This site on ClpS, an ATP-dependent Clp protease adapter protein from cyanobacteria (Cyanophyceae), poses a problem of mixed chemistry. A phenylalanine and a tyrosine lie among acidic and polar residues on loops and helices. A binder has to cover the aromatic rings while compensating any polar groups that it cuts off from water.

Target sequence: MSVETLEKRSTVRKHAPRYRVLLHNDDFNSMEYVVQTLVQTVPAITQPQAVSIMMEAHTNGKALVITCAQEHAEFYCETLRNHGLSSSIEPDD

Starting nanobody (VHH): QLQLVESGGGLVQAGGSMRLSCAASRNSGIDIMGWHRQAPGKQRELVAKILDSDTSYADSVKGRFTISRDNTKNTVYLQMNSLKVEDTAVYYCAANDLIELRRYWGQGTQVTVSS

Co-folded model of the target and the binder:
Amino acid sequence: MSVETLEKRSTVRKHAPRYRVLLHNDDFNSMEYVVQTLVQTVPAITQPQAVSIMMEAHTNGKALVITCAQEHAEFYCETLRNHGLSSSIEPDD
Amino acid sequence: QLQLVESGGGLVQAGGSMRLSCAASRNSGIDIMGWHRQAPGKQRELVAKILDSDTSYADSVKGRFTISRDNTKNTVYLQMNSLKVEDTAVYYCAANDLIELRRYWGQGTQVTVSS
């Protein structure tokens, strides 16, 4: 597959409907637990990014985890919730 | 797998005291531990939690309940004083496991406060 072909596929997906995965503040989980769960669940997120997401959710009540295709967003949200985190998705308009 | 075994529940008169215990099957990898409760027809709510020496309480129990942890026994305790009828609920122990990245729950223990 050529680089041009991959870029065209990427461009088309960037115009397709996407969803925002949100992390909500919770009153039980420790910072370390949240960070490790984010890194394990969402491969695109580094540990420093997970710390920033956790801190934003703590400070502001919610934080953006990632924007992605609906099927991936649904998977990430359900997986985070199965680990005991509070998460939702919403359209990225 | 982490197992949590609760004990100490039962019937108590209002104004009385009760101590709940929750023993964990291992010590390593356990992060935060705490107690939740669920009254009939209500949602489960956090009562108290502990991480190392840091404790936190629901407003409804502050000053009456004390959470503590004995790391030599892998056990967390909830001392409940000045009990009220509204404290009647099933109390659940919870712990986060950093090894499996999972929250574990005990089976629940009934606390009934009679007037």

Numbering runs sequentially along each chain, without an antibody scheme. Structures and outcomes here are all computed, so every verdict rests on a prediction and none on an assay. Each candidate is made from, and compared with, the best design so far, called the parent.

## Candidate 1: K49N

Binder K49, in CDR2, lies against target D27 and F28 and hydrogen-bonds to the D27 backbone. Shortening it to asparagine is predicted to destabilize the complex greatly, and no reliable pose emerges. Asparagine probably cannot reach as far as lysine, and it gives up a positive charge beside an acidic residue. The starting design remains the parent.

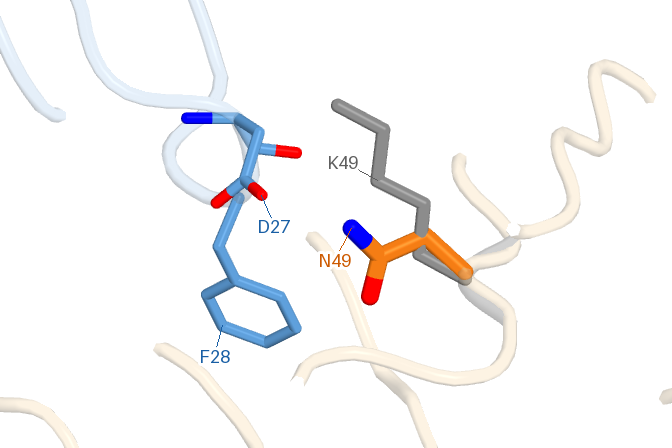
K49N overlaid on the parent's pose near target D27 and F28, with the old side chain gray, the new one orange and target residues blue. Dashes in these pictures mark polar contacts in a single prediction; the text goes by what most predictions agree on, which may be fewer bonds.

## Candidate 2: G34Y+N96Q

Binder G34, in CDR1, only grazes target F28. Binder N96, in CDR3, nestles against target F28 and Y33 and hydrogen-bonds to N29. Enlarging both is predicted to impair binding severely. The nanobody cannot be placed with confidence. Crowding around target F28 is plausible, though either edit could be responsible.

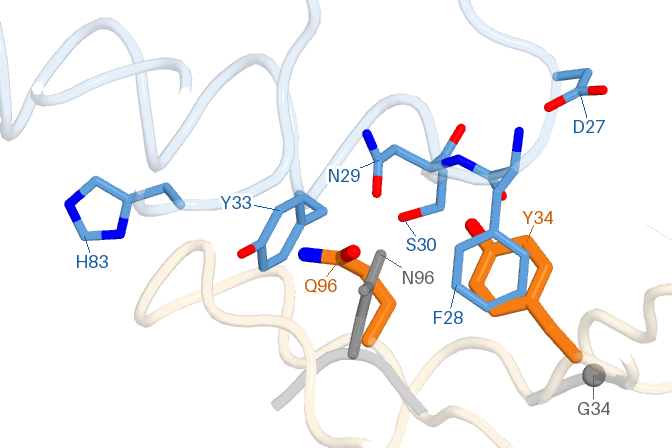
G34Y+N96Q superimposed on the parent's pose, with target F28, N29, Y33 and their neighbors.

## Candidate 3: L101P+R102K

In CDR3, binder L101 rests on target Y33, Q36 and Q40, and its backbone hydrogen-bonds to Y33 and H83. The backbone of binder R102 also bonds to target Y33. The pair of edits is predicted to destabilize the complex, leaving the new contacts uncertain. Lysine keeps the charge, but proline restricts the backbone and lacks an amide hydrogen, which may distort the loop.

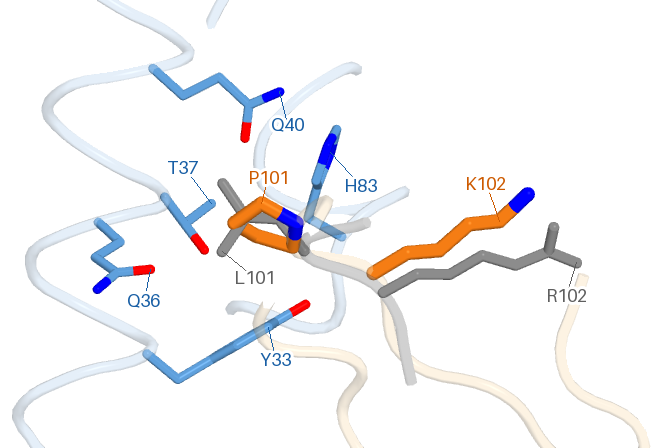
L101P+R102K beside target Y33, Q36, T37, Q40 and H83.

## Candidate 4: D31M+E100F

Binder D31, in CDR1, hydrogen-bonds to target S30 but sits near the like charge of target E32. Binder E100, in CDR3, hardly reaches target H83. Making both hydrophobic is predicted to impair binding sharply, with no dependable pose. Any relief from repulsion may be outweighed by losing the hydrogen bond, although E100F could also contribute.

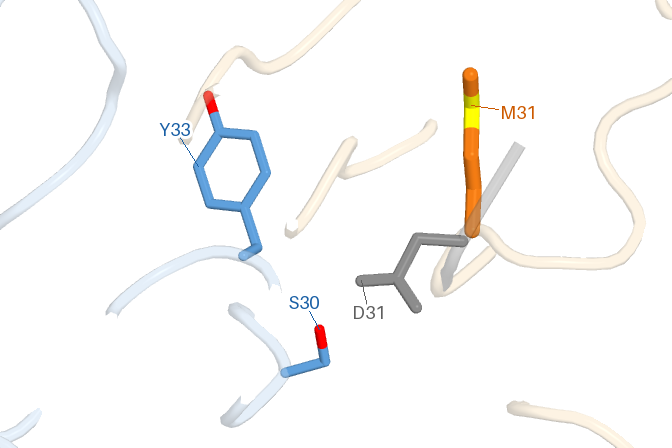
D31M laid onto the parent's pose, with target S30 and Y33.

## Candidate 5: G34L+N96A

This candidate adds bulk at binder G34, on the fringe of target F28, and trims binder N96, which meets target F28, N29 and Y33. It is predicted to destabilize the complex strongly. Its contacts are unresolved, but alanine cannot reproduce the side-chain hydrogen bond to N29, and leucine may not fit where glycine does.

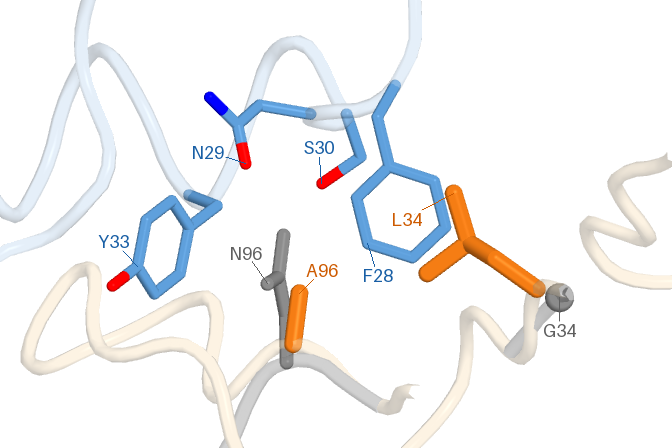
G34L+N96A on the parent's pose, near target F28, N29, S30 and Y33.

## Candidate 6: L98Y

Binder L98, in CDR3, leans on target E32 and Y33. A tyrosine here is predicted to impair binding greatly, and no trustworthy arrangement is found. Because the edit stands alone, the loss belongs to this position. The likely difficulty is fitting a longer, rigid ring against the target helix.

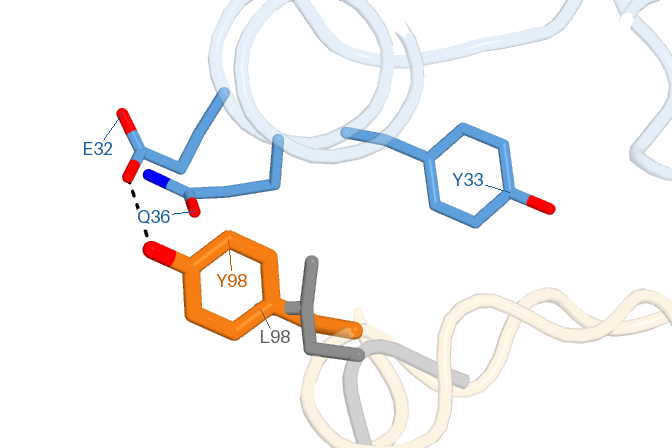
L98Y with target E32, Y33 and Q36.

## Candidate 7: N96D+L98T

Binder N96, the hydrogen-bond partner of target N29, becomes an acid, while binder L98, against target E32 and Y33, becomes smaller and more polar. Together the edits are predicted to destabilize the complex severely. With the pose uncertain, the cause is conjecture: aspartate keeps asparagine's shape, but loses its hydrogen-bond donor and brings charge into an aromatic setting.

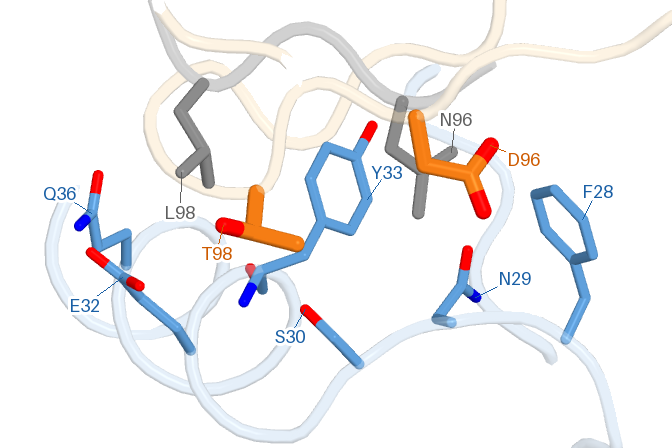
N96D+L98T overlaid on the parent's pose, with target residues including F28, N29, E32 and Y33.

## Candidate 8: N96W+L101F

Aromatic rings replace binder N96, next to target F28, N29 and Y33, and binder L101, along target Y33, Q36 and Q40. This is predicted to impair binding heavily, and no clear pose results. An aromatic target surface does not necessarily have room for more rings, and tryptophan may simply be too large.

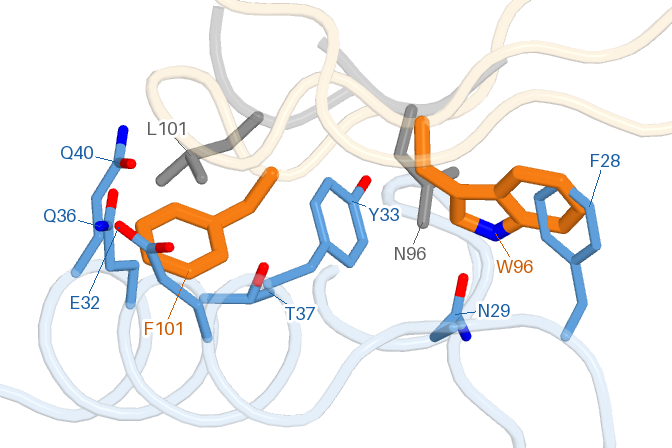
N96W+L101F on the parent's pose, with target F28, N29, Y33, Q36, Q40 and nearby residues.

## Candidate 9: N96W+R102V

Tryptophan again replaces binder N96 beside target F28, N29 and Y33. Valine replaces binder R102, whose backbone bonds to target Y33. The combination is predicted to destabilize the complex greatly, with no credible placement. Tryptophan is the shared suspect in this candidate and the previous one, although neither isolates it.

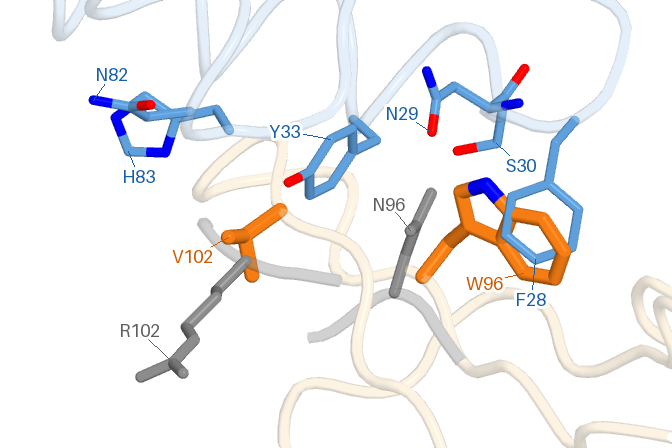
N96W+R102V superimposed on the parent's pose, with target residues including F28, N29, Y33 and H83.

## Candidate 10: L101G+R102K

Glycine removes the side chain that binder L101 lays across target Y33, Q36 and Q40. Lysine replaces binder R102, a backbone partner of target Y33. These edits are predicted to impair binding, and the resulting geometry is unclear. Lost packing and a looser loop could explain this, but a cost from R102K cannot be excluded.

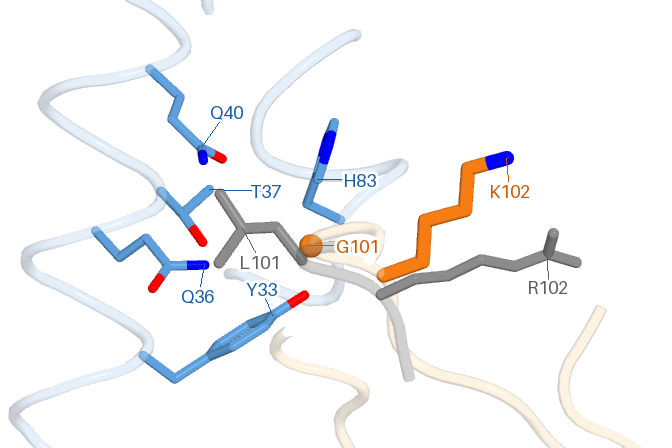
L101G+R102K near target Y33, Q36, T37, Q40 and H83.

## Candidate 11: I32T+L51Q

Binder I32, in CDR1, contacts target F28, and binder L51, in CDR2, just brushes target S30. Making both more polar is predicted to improve binding. T32 still meets F28 and Q51 remains marginal to S30, so the contacts do not explain the gain. Polar groups may better suit partly exposed positions. Both edits carry forward in the new parent.

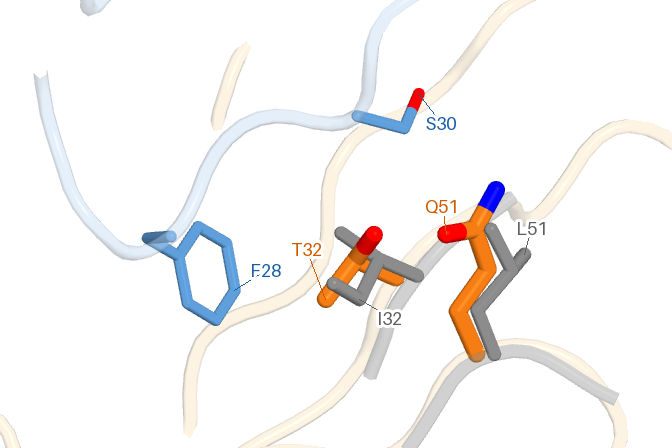
I32T+L51Q with target F28 and S30.

## Candidate 12: D31H+E100H

Histidines replace binder D31, which hydrogen-bonds to target S30, and binder E100, which skims target H83. The change is predicted to destabilize the complex sharply, and the pose becomes unreliable. As with D31M+E100F, a lost bond to S30 is a reasonable guess, though both candidates also remove negative charge from CDR3.

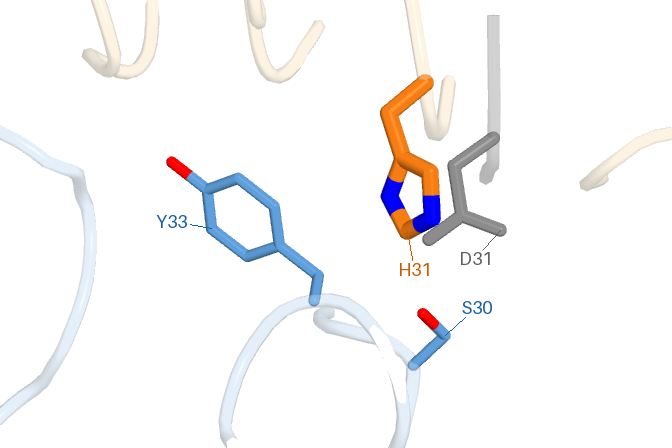
D31H beside target S30 and Y33.

## Candidate 13: Q51I+D97F

Binder Q51 has only glancing contact with target S30, as does binder D97, in CDR3, with target Y33. Hydrophobic replacements are predicted to leave binding about the same. I51 now packs against S30, while F97 stays peripheral. Elsewhere, binder T32 gains a hydrogen bond to the target F28 backbone, and binder R103 meets target G84. Extra contacts need not yield a net benefit, and the parent is kept.

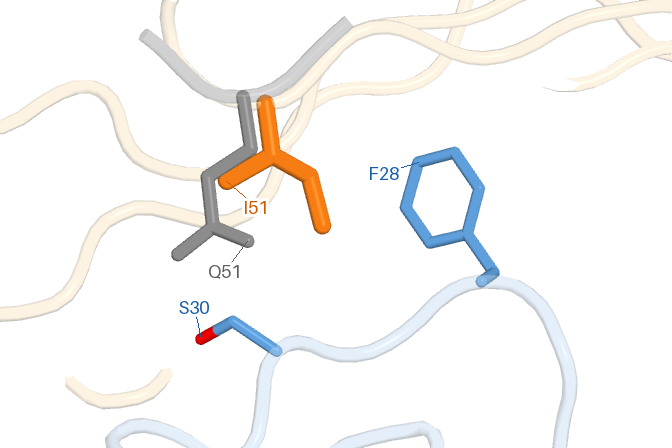
Q51I with target F28 and S30.

## Candidate 14: L98S

Serine takes the place of binder L98 against target E32 and Y33. The predicted stability of the complex is essentially unchanged. S98 gives up that packing and only grazes target Q36. Taken with L98Y, this suggests that the position tolerates shrinking better than added bulk. The parent retains leucine.

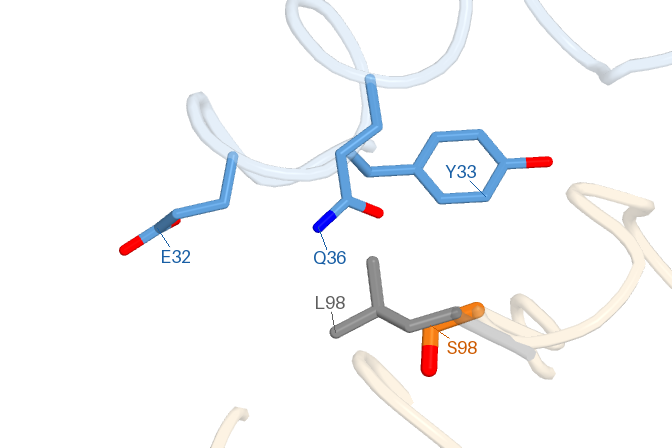
L98S near target E32, Y33 and Q36.

## Candidate 15: R103L

In the parent's CDR3, R103 lies against target F28, hydrogen-bonds to target N29 and the G84 backbone, and bonds through its own backbone to target Y33. Leucine is predicted to stabilize the complex. L103 packs against F28 and G84 without those bonds, and binder K49 gains a hydrogen bond to the target F28 backbone. A compact hydrophobe probably covers the ring without the cost of stripping water from a charge. This candidate becomes the parent.

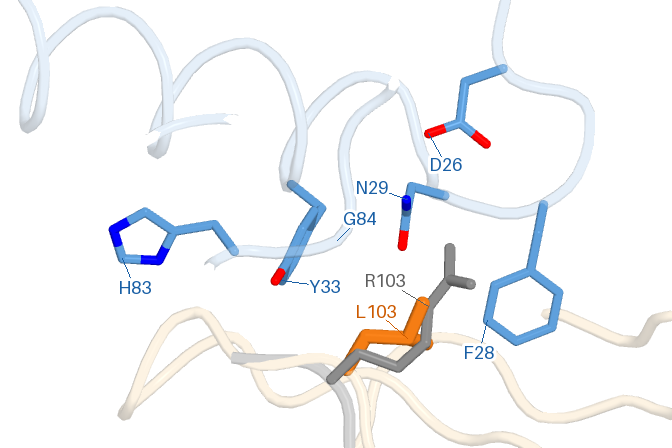
R103L among target D26, F28, N29, Y33, H83 and G84.

## Candidate 16: D31T+D97W

Threonine replaces binder D31, the partner of target S30, and tryptophan replaces binder D97, at the edge of target Y33. The pair is predicted to impair binding severely, with no well-defined pose. Threonine may not reproduce aspartate's hydrogen bond. Alternatively, tryptophan may be too big, even though phenylalanine is tolerated there alongside Q51I.

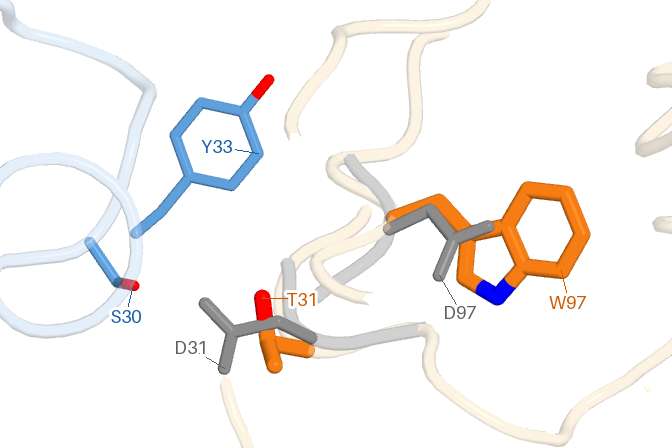
D31T+D97W laid onto the parent's pose, near target S30 and Y33.

## Candidate 17: N96L+L98R

Binder N96 currently bonds to target N29 and touches Y33, while binder L98 rests on target E32 and Y33. Replacing them is predicted to destabilize the complex greatly. No pose is secure enough to show whether arginine pairs with E32. Leucine's lack of a polar group and arginine's length are both possible causes.

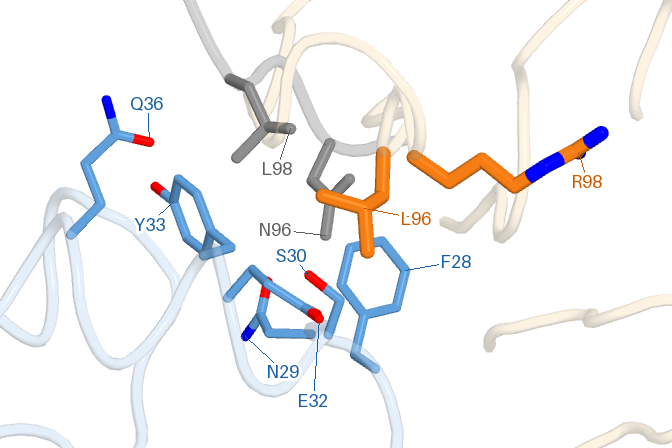
N96L+L98R with target N29, E32, Y33 and surrounding residues.

## Candidate 18: T32H+L101S

Binder T32 contacts target F28. Binder L101 covers target Y33, Q36 and Q40, with backbone bonds to Y33 and H83. These edits are predicted to impair binding strongly. The nanobody adopts a different pose: its H32 touches target D26, F28, L85 and S86 and bonds to the G84 backbone, while its S101 meets target G61 and K62. Crowding at F28 or lost helix packing may disfavor the original arrangement.

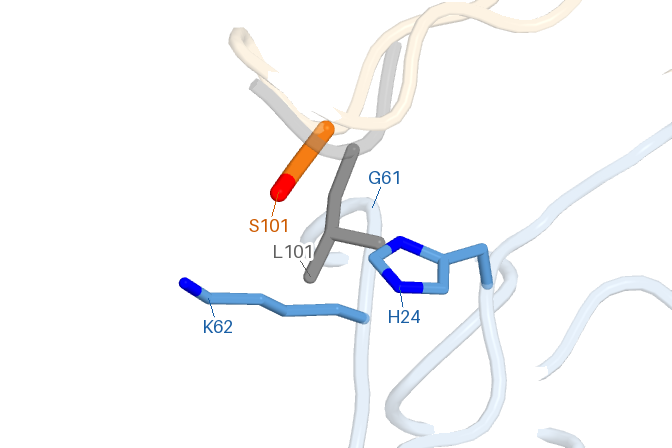
L101S near target H24, G61 and K62, with the parent laid onto the candidate's pose.

## Candidate 19: Q51E+R102M

Binder Q51 scarcely contacts target S30, and binder R102 bonds to target Y33 through its backbone. Glutamate and methionine together are predicted to improve binding. E51 stays marginal, M102 settles against target H83, and binder N96 gains a hydrogen bond to the target S30 backbone. Binder K49 loses its bond to target F28, and binder L101 loses its backbone bonds to target Y33 and H83. Methionine's flexible, nonpolar chain may suit the histidine ring, but its effect cannot be separated from that of Q51E. Both edits are kept.

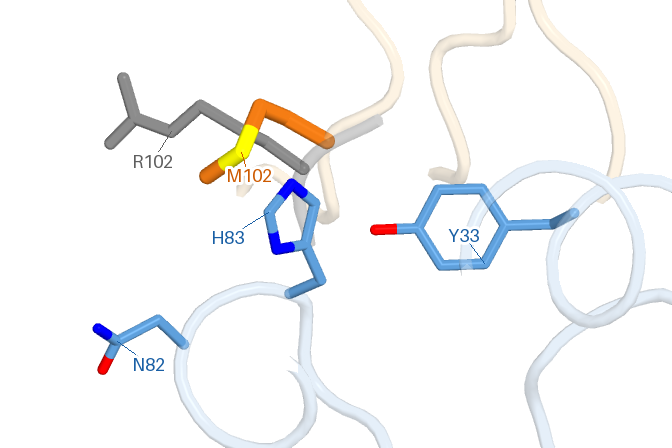
R102M beside target Y33, N82 and H83.

## What the site asks of a binder

The best design overall is candidate 19, which carries I32T+L51E+R102M+R103L relative to the start. Together these edits are predicted to improve binding greatly, and the interface is modelled with confidence.

Final sequence: QLQLVESGGGLVQAGGSMRLSCAASRNSGIDTMGWHRQAPGKQRELVAKIEDSDTSYADSVKGRFTISRDNTKNTVYLQMNSLKVEDTAVYYCAANDLIELMLYWGQGTQVTVSS

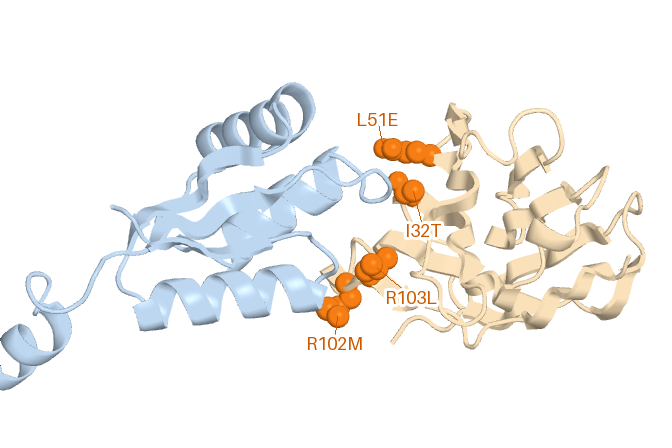
The whole final complex, with the target pale blue, the binder pale orange and side chains that differ from the start as orange spheres.

The predictions favor a snug enclosure of target F28 by binder T32, H36, L46, K49, A94 and L103. Within it, position 49 prefers long, positive lysine to asparagine, probably because lysine also reaches target D27. Position 103 prefers leucine to arginine. Along the target helices, the favored binder side chains are nonpolar and of moderate size: L101 against target Y33, Q36, T37 and Q40, and M102 against target H83.

The models also favor keeping short polar partners for the target loop, with binder D31 facing S30 and binder N96 facing N29 and S30. Every candidate that changes either is predicted to impair binding greatly, though each includes a second edit. Binder position 51 accepts varied chemistry, and position 98 accepts leucine or serine.

On these predictions, tyrosine at binder position 98 is best avoided. Paired edits give more tentative warnings against bulk at binder positions 32, 34 and 96, and against replacing E100 or L101.